# Reading a nanobody interface on a cysteine methyltransferase, one change at a time

Target, a cysteine methyltransferase from Chryseobacterium lacus (possibly one domain of it): MDSLFNDQVYEIIRLIPNGRMTSYGAIAKAIGYPKHARHVGKALRFTEEDFPAHRVCNASGRITASCTRNFMGKLKKEGVEVKGNKILNFREVFWDPMIEIDVKENE
Binder, the starting nanobody: QVQLVESGGGSVQAGGSLRLSCAASGSISDFRIVGWFRQAPGKEREGVAALYVLLGMTYYANSVKGRFTVSLDNAKNTVYLQMNSLKPEDTALYYCAAAEGISRRPLDPDVYDYWGQGTQVTVSA

Co-folded model of the target and the binder:
Amino acid sequence: MDSLFNDQVYEIIRLIPNGRMTSYGAIAKAIGYPKHARHVGKALRFTEEDFPAHRVCNASGRITASCTRNFMGKLKKEGVEVKGNKILNFREVFWDPMIEIDVKENE
Amino acid sequence: QVQLVESGGGSVQAGGSLRLSCAASGSISDFRIVGWFRQAPGKEREGVAALYVLLGMTYYANSVKGRFTVSLDNAKNTVYLQMNSLKPEDTALYYCAAAEGISRRPLDPDVYDYWGQGTQVTVSA
């Protein structure tokens, strides 16, 4: 994937609120590449420590990125319920970039 | 210093259309969000439409969804607001705005760093 795709992935992830999570597939869909969830996961491998990569998991609520820079600890501090690599309250914390940015403006 | 200049305002009958333009003196690609706001007499400034420059995603106030379209022409360094099916309630001074930072609140005026002078849109019944 080109650098534009990665930059768009990073821009969406910067929008995820503290204590909320989204999926690789939701990000891919939001930037117009709905079949490219795996490429989103690849983009997260090269992020800096203070980047909120810990707020992204697969559709089953599992973190499958190869980099695990204390993601579970960061999620616990944000009030996200975790066990191993599984997000126990994923349904409750899920944030869809195509929907939820708009929701604050228009209830 | 960035300057934003709106144009294309005017008077139109209900059901009509107008296209607003916003020319930026600097490069539009330096911003993360561009947006359109409006203020009617006696009311607060409200967000109408916004566009995430890098993402291409657009957001609209409920009162204008399906009628207004925001777009960006990078080659002309210009943001547009296409306004269709205009109503008297759309009468307002319309402002173009730009933000250097990304935000989850693209229709919140406090997010925006640069503002135009405004262009008047008047819709008669």
């Amino acid at each position: 994937m080109d650098s534009l795709f990665n930059d768009q992935v990073y821009e969406i992830i910067r929008l995820i609120p503290n204590g909320r999570m989204t999926s690789y597939g939701a990000i891919a869909k939001a930037i117009g590449y709905p079949k490219h969830a795996r490429h989103v996961g690849k983009a997260l491998r090269f992020t800096e420590e203070d980047f909120p990569a810990h707020r992204v998991c697969n559709a089953s609520g599992r973190i499958t990125a190869s980099c695990t820079r204390n993601f579970m600890g960061k999620l616990k501090k944000e009030g996200v319920e975790v066990k191993g690599n599984k997000i126990l309250n994923f349904r409750e914390v899920f944030w869809d970039p195509m929907i939820e940015i708009d929701v604050k403006e228009n209830e | 210093q960035v300057q934003l200049v709106e144009s294309g305002g005017g008077s139109v009958q209900a059901g009509g259309s107008l296209r607003l333009s916003c020319a930026a003196s600097g490069s539009i690609s330096d911003f993360r969000i561009v947006g359109w706001f409006r203020q009617a007499p006696g009311k607060e400034r409200e967000g109408v439409a916004a566009l995430y420059v890098l993402l291409g995603m657009t957001y609209y106030a409920n009162s204008v969804k399906g009628r207004f379209t925001v777009s960006l022409d990078n080659a002309k360094n210009t943001v547009y607001l296409q306004m269709n099916s205009l109503k008297p309630e759309d009468t307002a001074l319309y402002y173009c705005a730009a933000a250097e930072g990304i935000s989850r609140r693209p229709l919140d005026p406090d997010v925006y760093d640069y503002w135009g002078q405004g262009t008047q849109v008047t819709v008669s019944a």

The site on the target combines a helical face with nearby loops. The helices supply L4, D7, Q8, E11, I12, L15, A30 and I31; the loops supply I16, P17, P97, I101 and D102. It is a mixed surface: greasy patches from leucine, isoleucine and proline, broken up by the acidic D7, E11 and D102.

The nanobody meets it with all three of its variable loops. In CDR1, R32 forms a salt bridge with the target's E11. In CDR2, L54 and L55 lie along the helix around Q8 and E11, while Y52 and Y59 reach I101. In CDR3, I102 rests on E11 and L15, R104 bonds to the backbone of L15, and P106 touches I101.

Every structure, contact and ranking here is a computer estimate; nothing has been measured. Each candidate is compared with the running best, which changes only when a candidate ranks above it.

1. Binder residue L54, in CDR2, touches the target's D7, Q8 and E11, and its backbone hydrogen-bonds to Q8. The first candidate makes the change L54->F, swapping a greasy side chain for a larger, aromatic one. Does the extra surface pay? The candidate ranks worse, so L54 stays. The model finds no placement for F54 that it trusts, so there are no new contacts to read. Perhaps the bulkier ring is hard to fit where leucine sits.

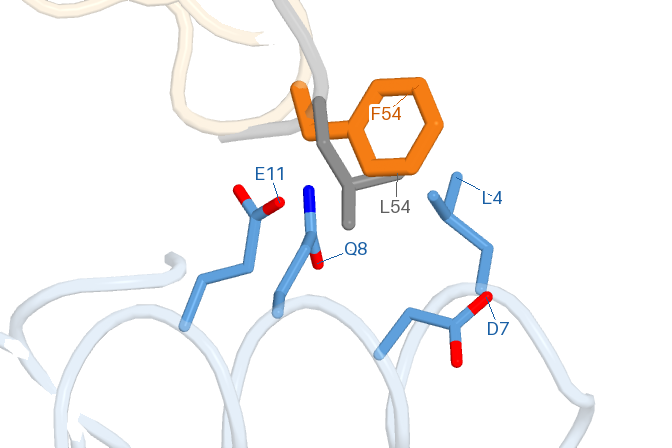
L54->F in close-up, with the old side chain in gray, the new one in orange and target residues L4, D7, Q8 and E11 in blue. Dashes in these pictures mark polar contacts in a single prediction; only those that persist from model to model count as bonds in the text.

2. What if the same position becomes small and polar instead? L54->S keeps a backbone that could still bond to Q8, but gives up most of leucine's greasy surface beside D7, Q8 and E11. This candidate is predicted to bind more weakly than the running best, which remains the starting design. Again the model offers no reliable position for the new residue. A likely reason is that serine has too little nonpolar surface to replace leucine's.

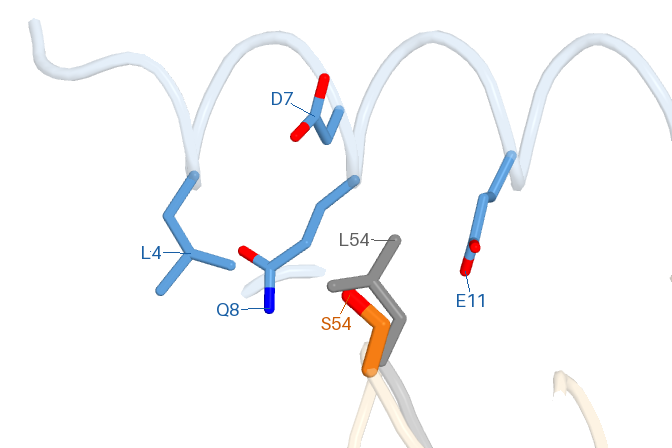
L54->S in close-up, with target residues L4, D7, Q8 and E11.

3. Now to CDR3, where the binder's I102 lies against the target's E11 and L15, one acidic and one greasy. I102->T trades some of the greasy bulk for a hydroxyl group. Which neighbor matters more? By the model, this candidate is more likely to bind, and it becomes the running best. T102 still touches both residues and adds a hydrogen bond to E11, which probably suits that acidic side chain better than isoleucine does. The gain has a price: R32 loses its salt bridge with E11, and L54 moves off E11 while picking up L4. M57, in CDR2, gains I101.

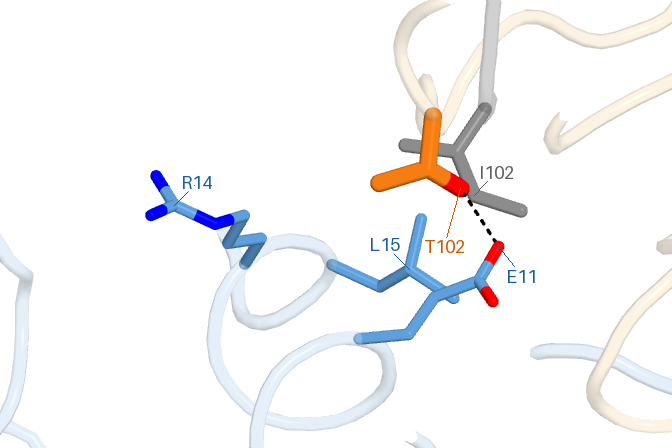
I102->T in close-up, with target residues E11, R14 and L15.

4. With T102 in place, consider its neighbor S103, which only grazes the target's L15. S103->Q offers a longer polar side chain. Can it find something to hold? The change is expected to make little difference, ranking level with the running best, so S103 is kept. Q103 still only grazes L15, though the binder settles somewhat differently: R32 recovers its salt bridge with E11, L54 regains E11, and R105 pairs backbone to backbone with I101, while M57 leaves A30. These shifts don't add up to a clear advantage.

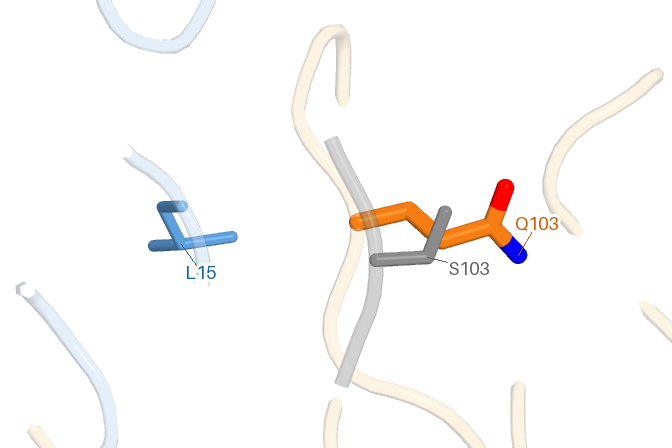
S103->Q in close-up, with target residue L15.

5. Can a residue that doesn't touch the target matter? Binder residue I33, in CDR1, has no steady target contact, and I33->A simply makes it smaller. This candidate ranks better, and the running best now carries both T102 and A33. A33 makes no steady target contact either, so any benefit must be indirect. Elsewhere, R32 regains its salt bridge with E11, L54 returns to E11 while giving up L4, and R104 gains I101. One possible reading is that a smaller side chain lets the neighboring loops settle better, but the contacts can't prove it.

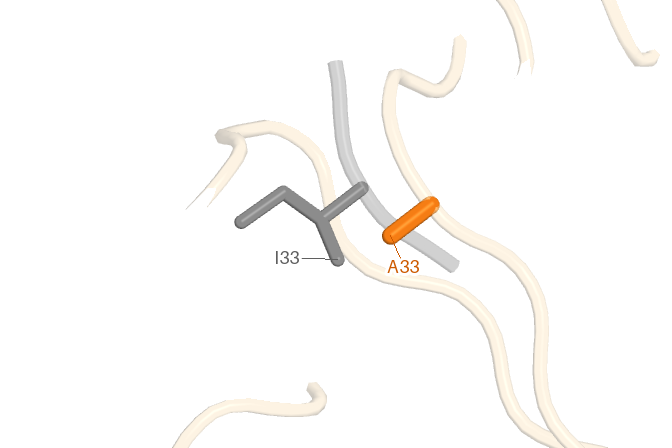
I33->A in close-up; no target residue is close enough to be drawn.

6. Back to L54, which in the running best again touches D7, Q8 and E11. L54->A stays nonpolar but removes most of the side chain. Is being greasy enough, or does size count? The candidate is predicted to bind far more weakly, and L54 stays. A54 keeps the backbone hydrogen bond to Q8 but loses the side-chain contacts, and the binder shifts: R104 leaves I101 and P106 leaves D102, while Y52 gains L15 and T102 gains R14. Alanine is probably too small to fill leucine's role.

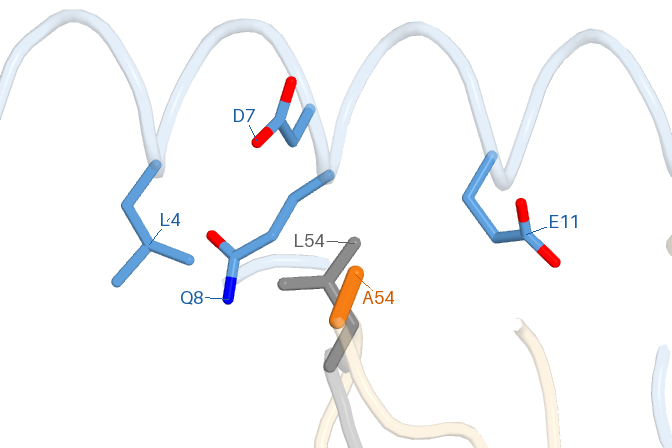
L54->A in close-up, with target residues L4, D7, Q8 and E11.

7. The binder's E100, at the CDR3 end of the interface, has no steady contact with the target. E100->L replaces a negative charge with a greasy side chain. With no contact to lose, is the position free to change? The candidate ranks worse, and E100 is kept. L100 doesn't reach the target either; the one recorded difference is that R104 loses its contact with I101. Losing the charge may disturb the loop, but the contacts explain little of this result.

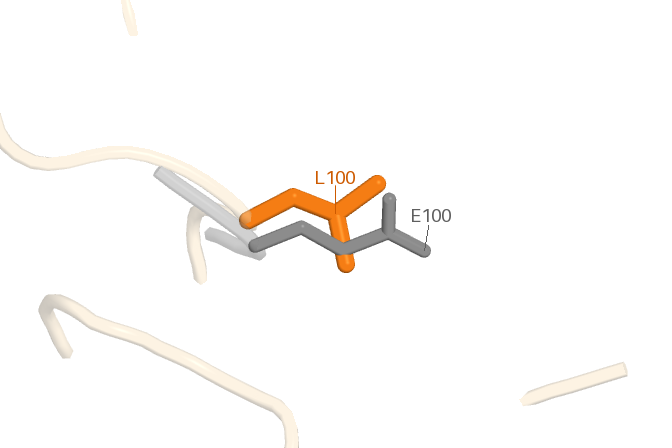
E100->L in close-up; no target residue is close enough to be drawn.

8. In the running best, the binder's Y52 touches the target's I101. Y52->L keeps a greasy side chain there but drops the aromatic ring and its hydroxyl. Will leucine do the same job? It is expected to hurt, so Y52 remains. L52 does still touch I101, yet T102 loses its hydrogen bond to E11 and its contacts with E11 and L15. S103 takes over with a hydrogen bond to E11 and contact with L15, and R105 pairs with I101 through the backbone. Leucine's different shape and size may be what unsettles CDR3.

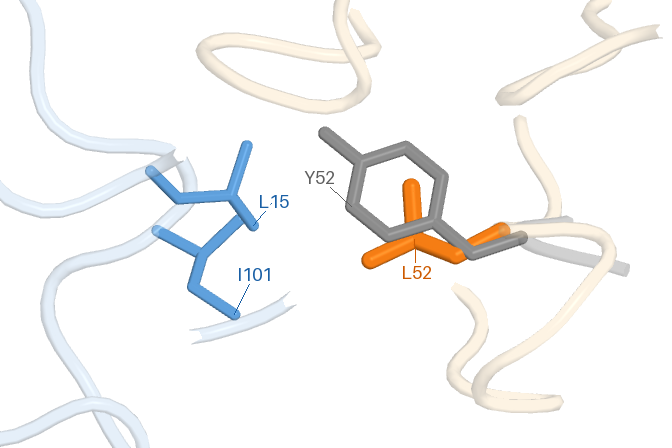
Y52->L in close-up, with target residues L15 and I101.

9. Y59, also in CDR2, lies against the target's I101 and D102. Y59->N exchanges a broad aromatic side chain for a compact polar one. Could a good hydrogen bond make up for the lost surface? The model thinks this candidate less likely to bind, and Y59 stays. N59 does hydrogen-bond to the backbone of I101, but the binder shifts, and R104 loses both its bond to the backbone of L15 and its contact with I101. P106 also leaves D102, while Y52 gains L15 and T102 gains R14. Asparagine probably offers too little surface here.

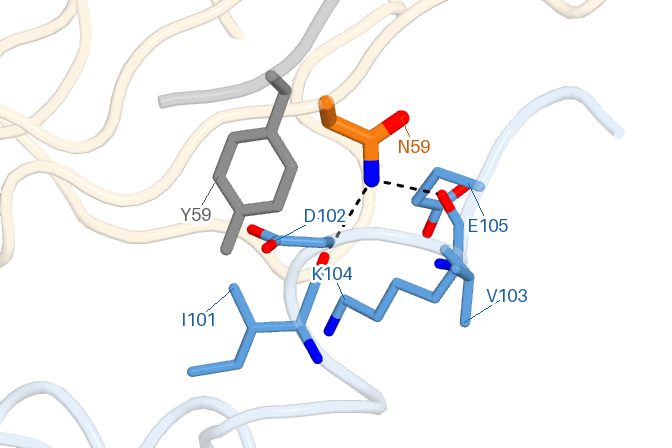
Y59->N in close-up, with target residues I101, D102, V103, K104 and E105.

10. What happens when Y52, resting on I101, becomes charged? Y52->E puts an acidic side chain where an aromatic one was. Relative to the running best, this candidate ranks far worse, and Y52 is kept. The model can't place E52 with any confidence. A negative charge is likely a poor partner for greasy I101, on a surface that already has acidic residues of its own.

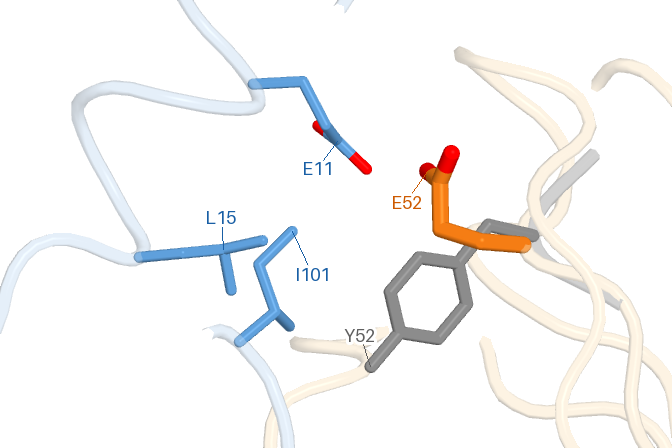
Y52->E, laid onto the earlier design's pose, with target residues E11, L15 and I101.

11. The binder's P106, in CDR3, touches the target's D102. P106->T brings in a hydroxyl group and frees the backbone to hydrogen-bond. Do more bonds to D102 mean a better binder? The prediction is much weaker binding, and P106 stays. Yet T106 does bond to D102 through both side chain and backbone, and Y52 and the backbone of R105 bond to it too. On the other side of the ledger, L54 loses E11, and R105 comes close to the target's K104, where two positive charges should repel. That may contribute, but the contacts don't fully account for so large a drop.

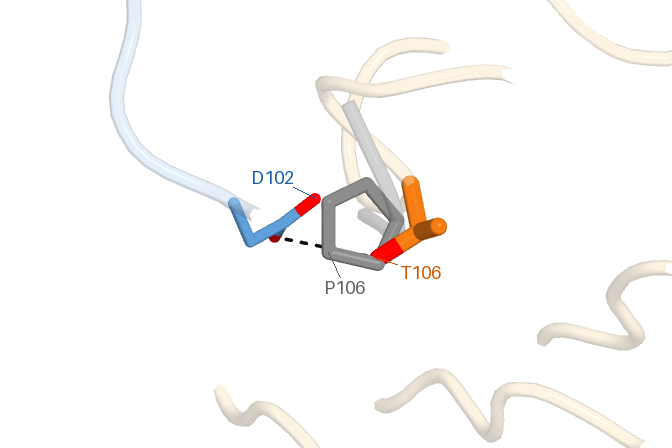
P106->T in close-up, with target residue D102.

12. R104, in CDR3, does several jobs in the running best: its side chain hydrogen-bonds to the backbone of L15 and touches L15, P17 and I101. R104->V keeps only a short, greasy side chain. Is that enough among such greasy neighbors? This change is expected to hurt badly, so R104 is retained. No trustworthy placement emerges for V104. Valine can't make arginine's side-chain hydrogen bond, which is a plausible reason for the loss.

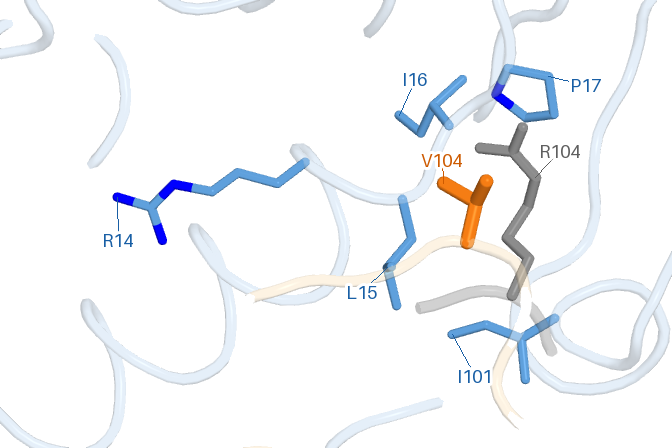
R104->V in close-up, with target residues R14, L15, I16, P17 and I101.

13. Suppose the replacement for R104 can still hydrogen-bond. R104->T restores some polarity, but is much shorter than arginine and carries no charge. Does polarity rescue the position beside L15, P17 and I101? By the model, the candidate is far less likely to bind than the running best, and R104 remains. T104 has no confident placement, so its contacts can't be compared. Threonine is probably too short to cover what arginine covers.

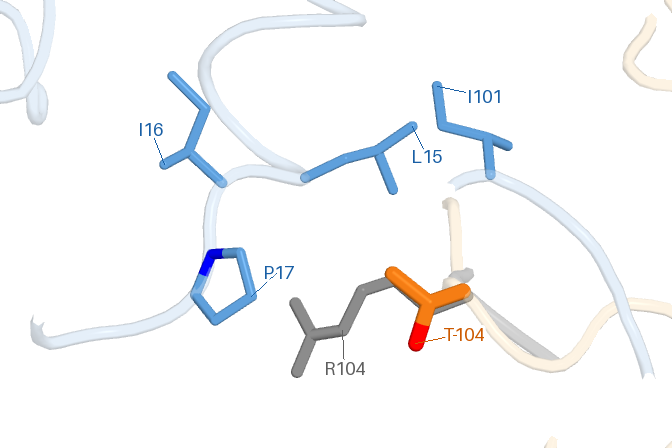
R104->T in close-up, with target residues L15, I16, P17 and I101.

14. S103 took glutamine with little effect. How about its shorter relative? S103->N starts from a serine that just brushes the target's L15 and I101. The candidate ranks far worse, and S103 stays. N103 still brushes L15, but M57 and R104 both lose I101, while R105 gains a backbone pairing with it. Since glutamine carries the same amide group, polarity alone can't be the explanation; the difference in length may matter, though the contacts don't settle it.

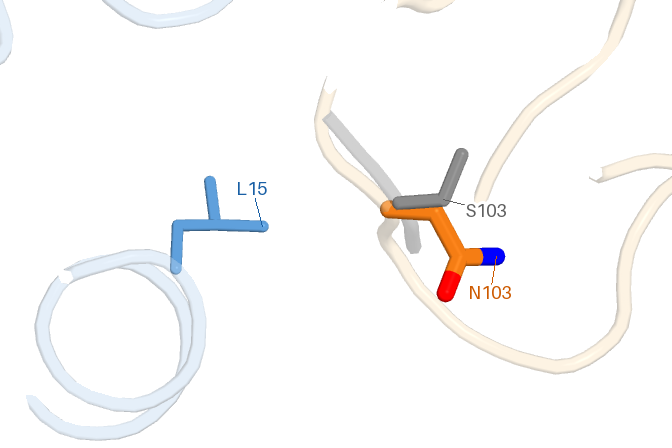
S103->N in close-up, with target residue L15.

15. Length is the remaining question at R104. R104->M supplies a long, flexible side chain without arginine's positive charge or its hydrogen bond to the backbone of L15. Can reach alone hold L15, P17 and I101? It is predicted to bind much more weakly, leaving R104 in place. The model has no settled position for M104. With greasy, polar and long uncharged replacements all ranking far below arginine, its combination of length, charge and hydrogen bonding seems to be what counts.

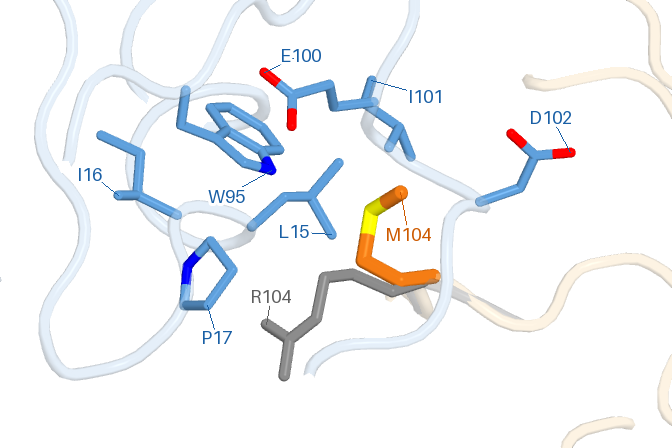
R104->M, laid onto the earlier design's pose, with target residues L15, I16, P17, W95, E100, I101 and D102.

16. T102 now hydrogen-bonds to E11 and touches E11 and L15. T102->Y keeps a hydroxyl but adds a large aromatic ring. Is there room for more? The candidate ranks far worse than the running best, and T102 is kept. Y102 has no dependable placement. Since threonine also ranks above isoleucine here, a small side chain with a hydroxyl appears to suit the spot, and tyrosine is probably too large.

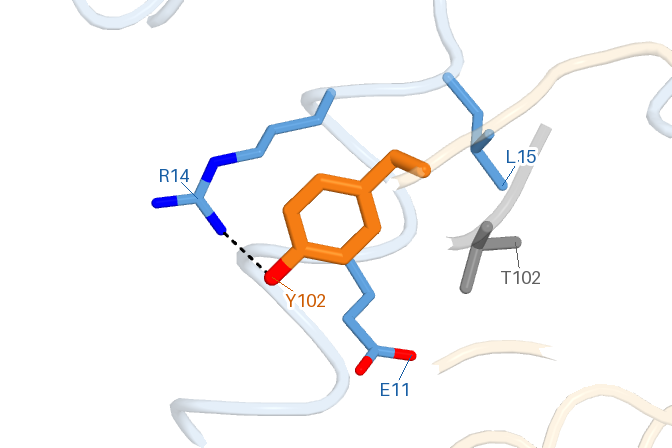
T102->Y in close-up, with target residues E11, R14 and L15.

The overall best is therefore the starting nanobody with two changes, I102->T and I33->A: QVQLVESGGGSVQAGGSLRLSCAASGSISDFRAVGWFRQAPGKEREGVAALYVLLGMTYYANSVKGRFTVSLDNAKNTVYLQMNSLKPEDTALYYCAAAEGTSRRPLDPDVYDYWGQGTQVTVSA

It ranks far better than the start, though the model is only moderately confident in its interface.

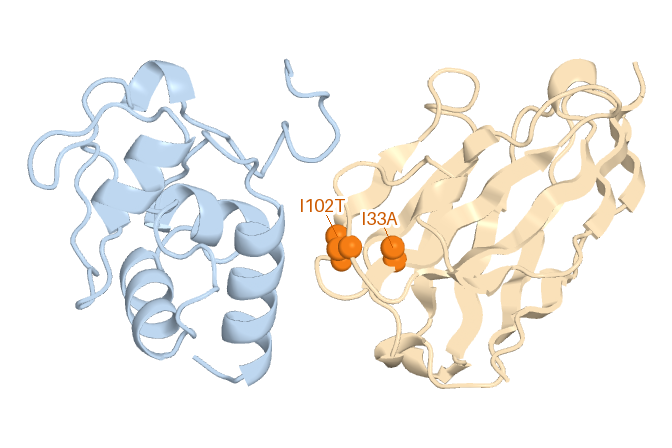
The whole final complex, with the target in pale blue, the binder in pale orange, and the side chains that differ from the start as orange spheres.

What does this target want from a binder? The predictions favor a greasy, leucine-sized side chain at position 54, beside D7, Q8 and E11: phenylalanine, serine and alanine all rank lower. They favor arginine at 104, next to L15, P17 and I101, over any uncharged substitute tried. Around I101 and D102, they favor tyrosine at 52 and 59, and proline at 106, where extra hydrogen bonds don't rescue the alternative.

At 102, facing E11 and L15, a small side chain with a hydroxyl does best, so avoid both purely greasy isoleucine and bulky tyrosine. Position 103 tolerates glutamine but not asparagine, for reasons that remain unclear.

Residues away from the target deserve care too. Alanine at 33 is expected to help and leucine at 100 to hurt, though neither touches the target. Alanine at 33 was tried only with T102 already present, so its value without that change is unknown. R32, L55 and M57 also contact the target in the final model, but no change was tried at them, so their importance is still a guess.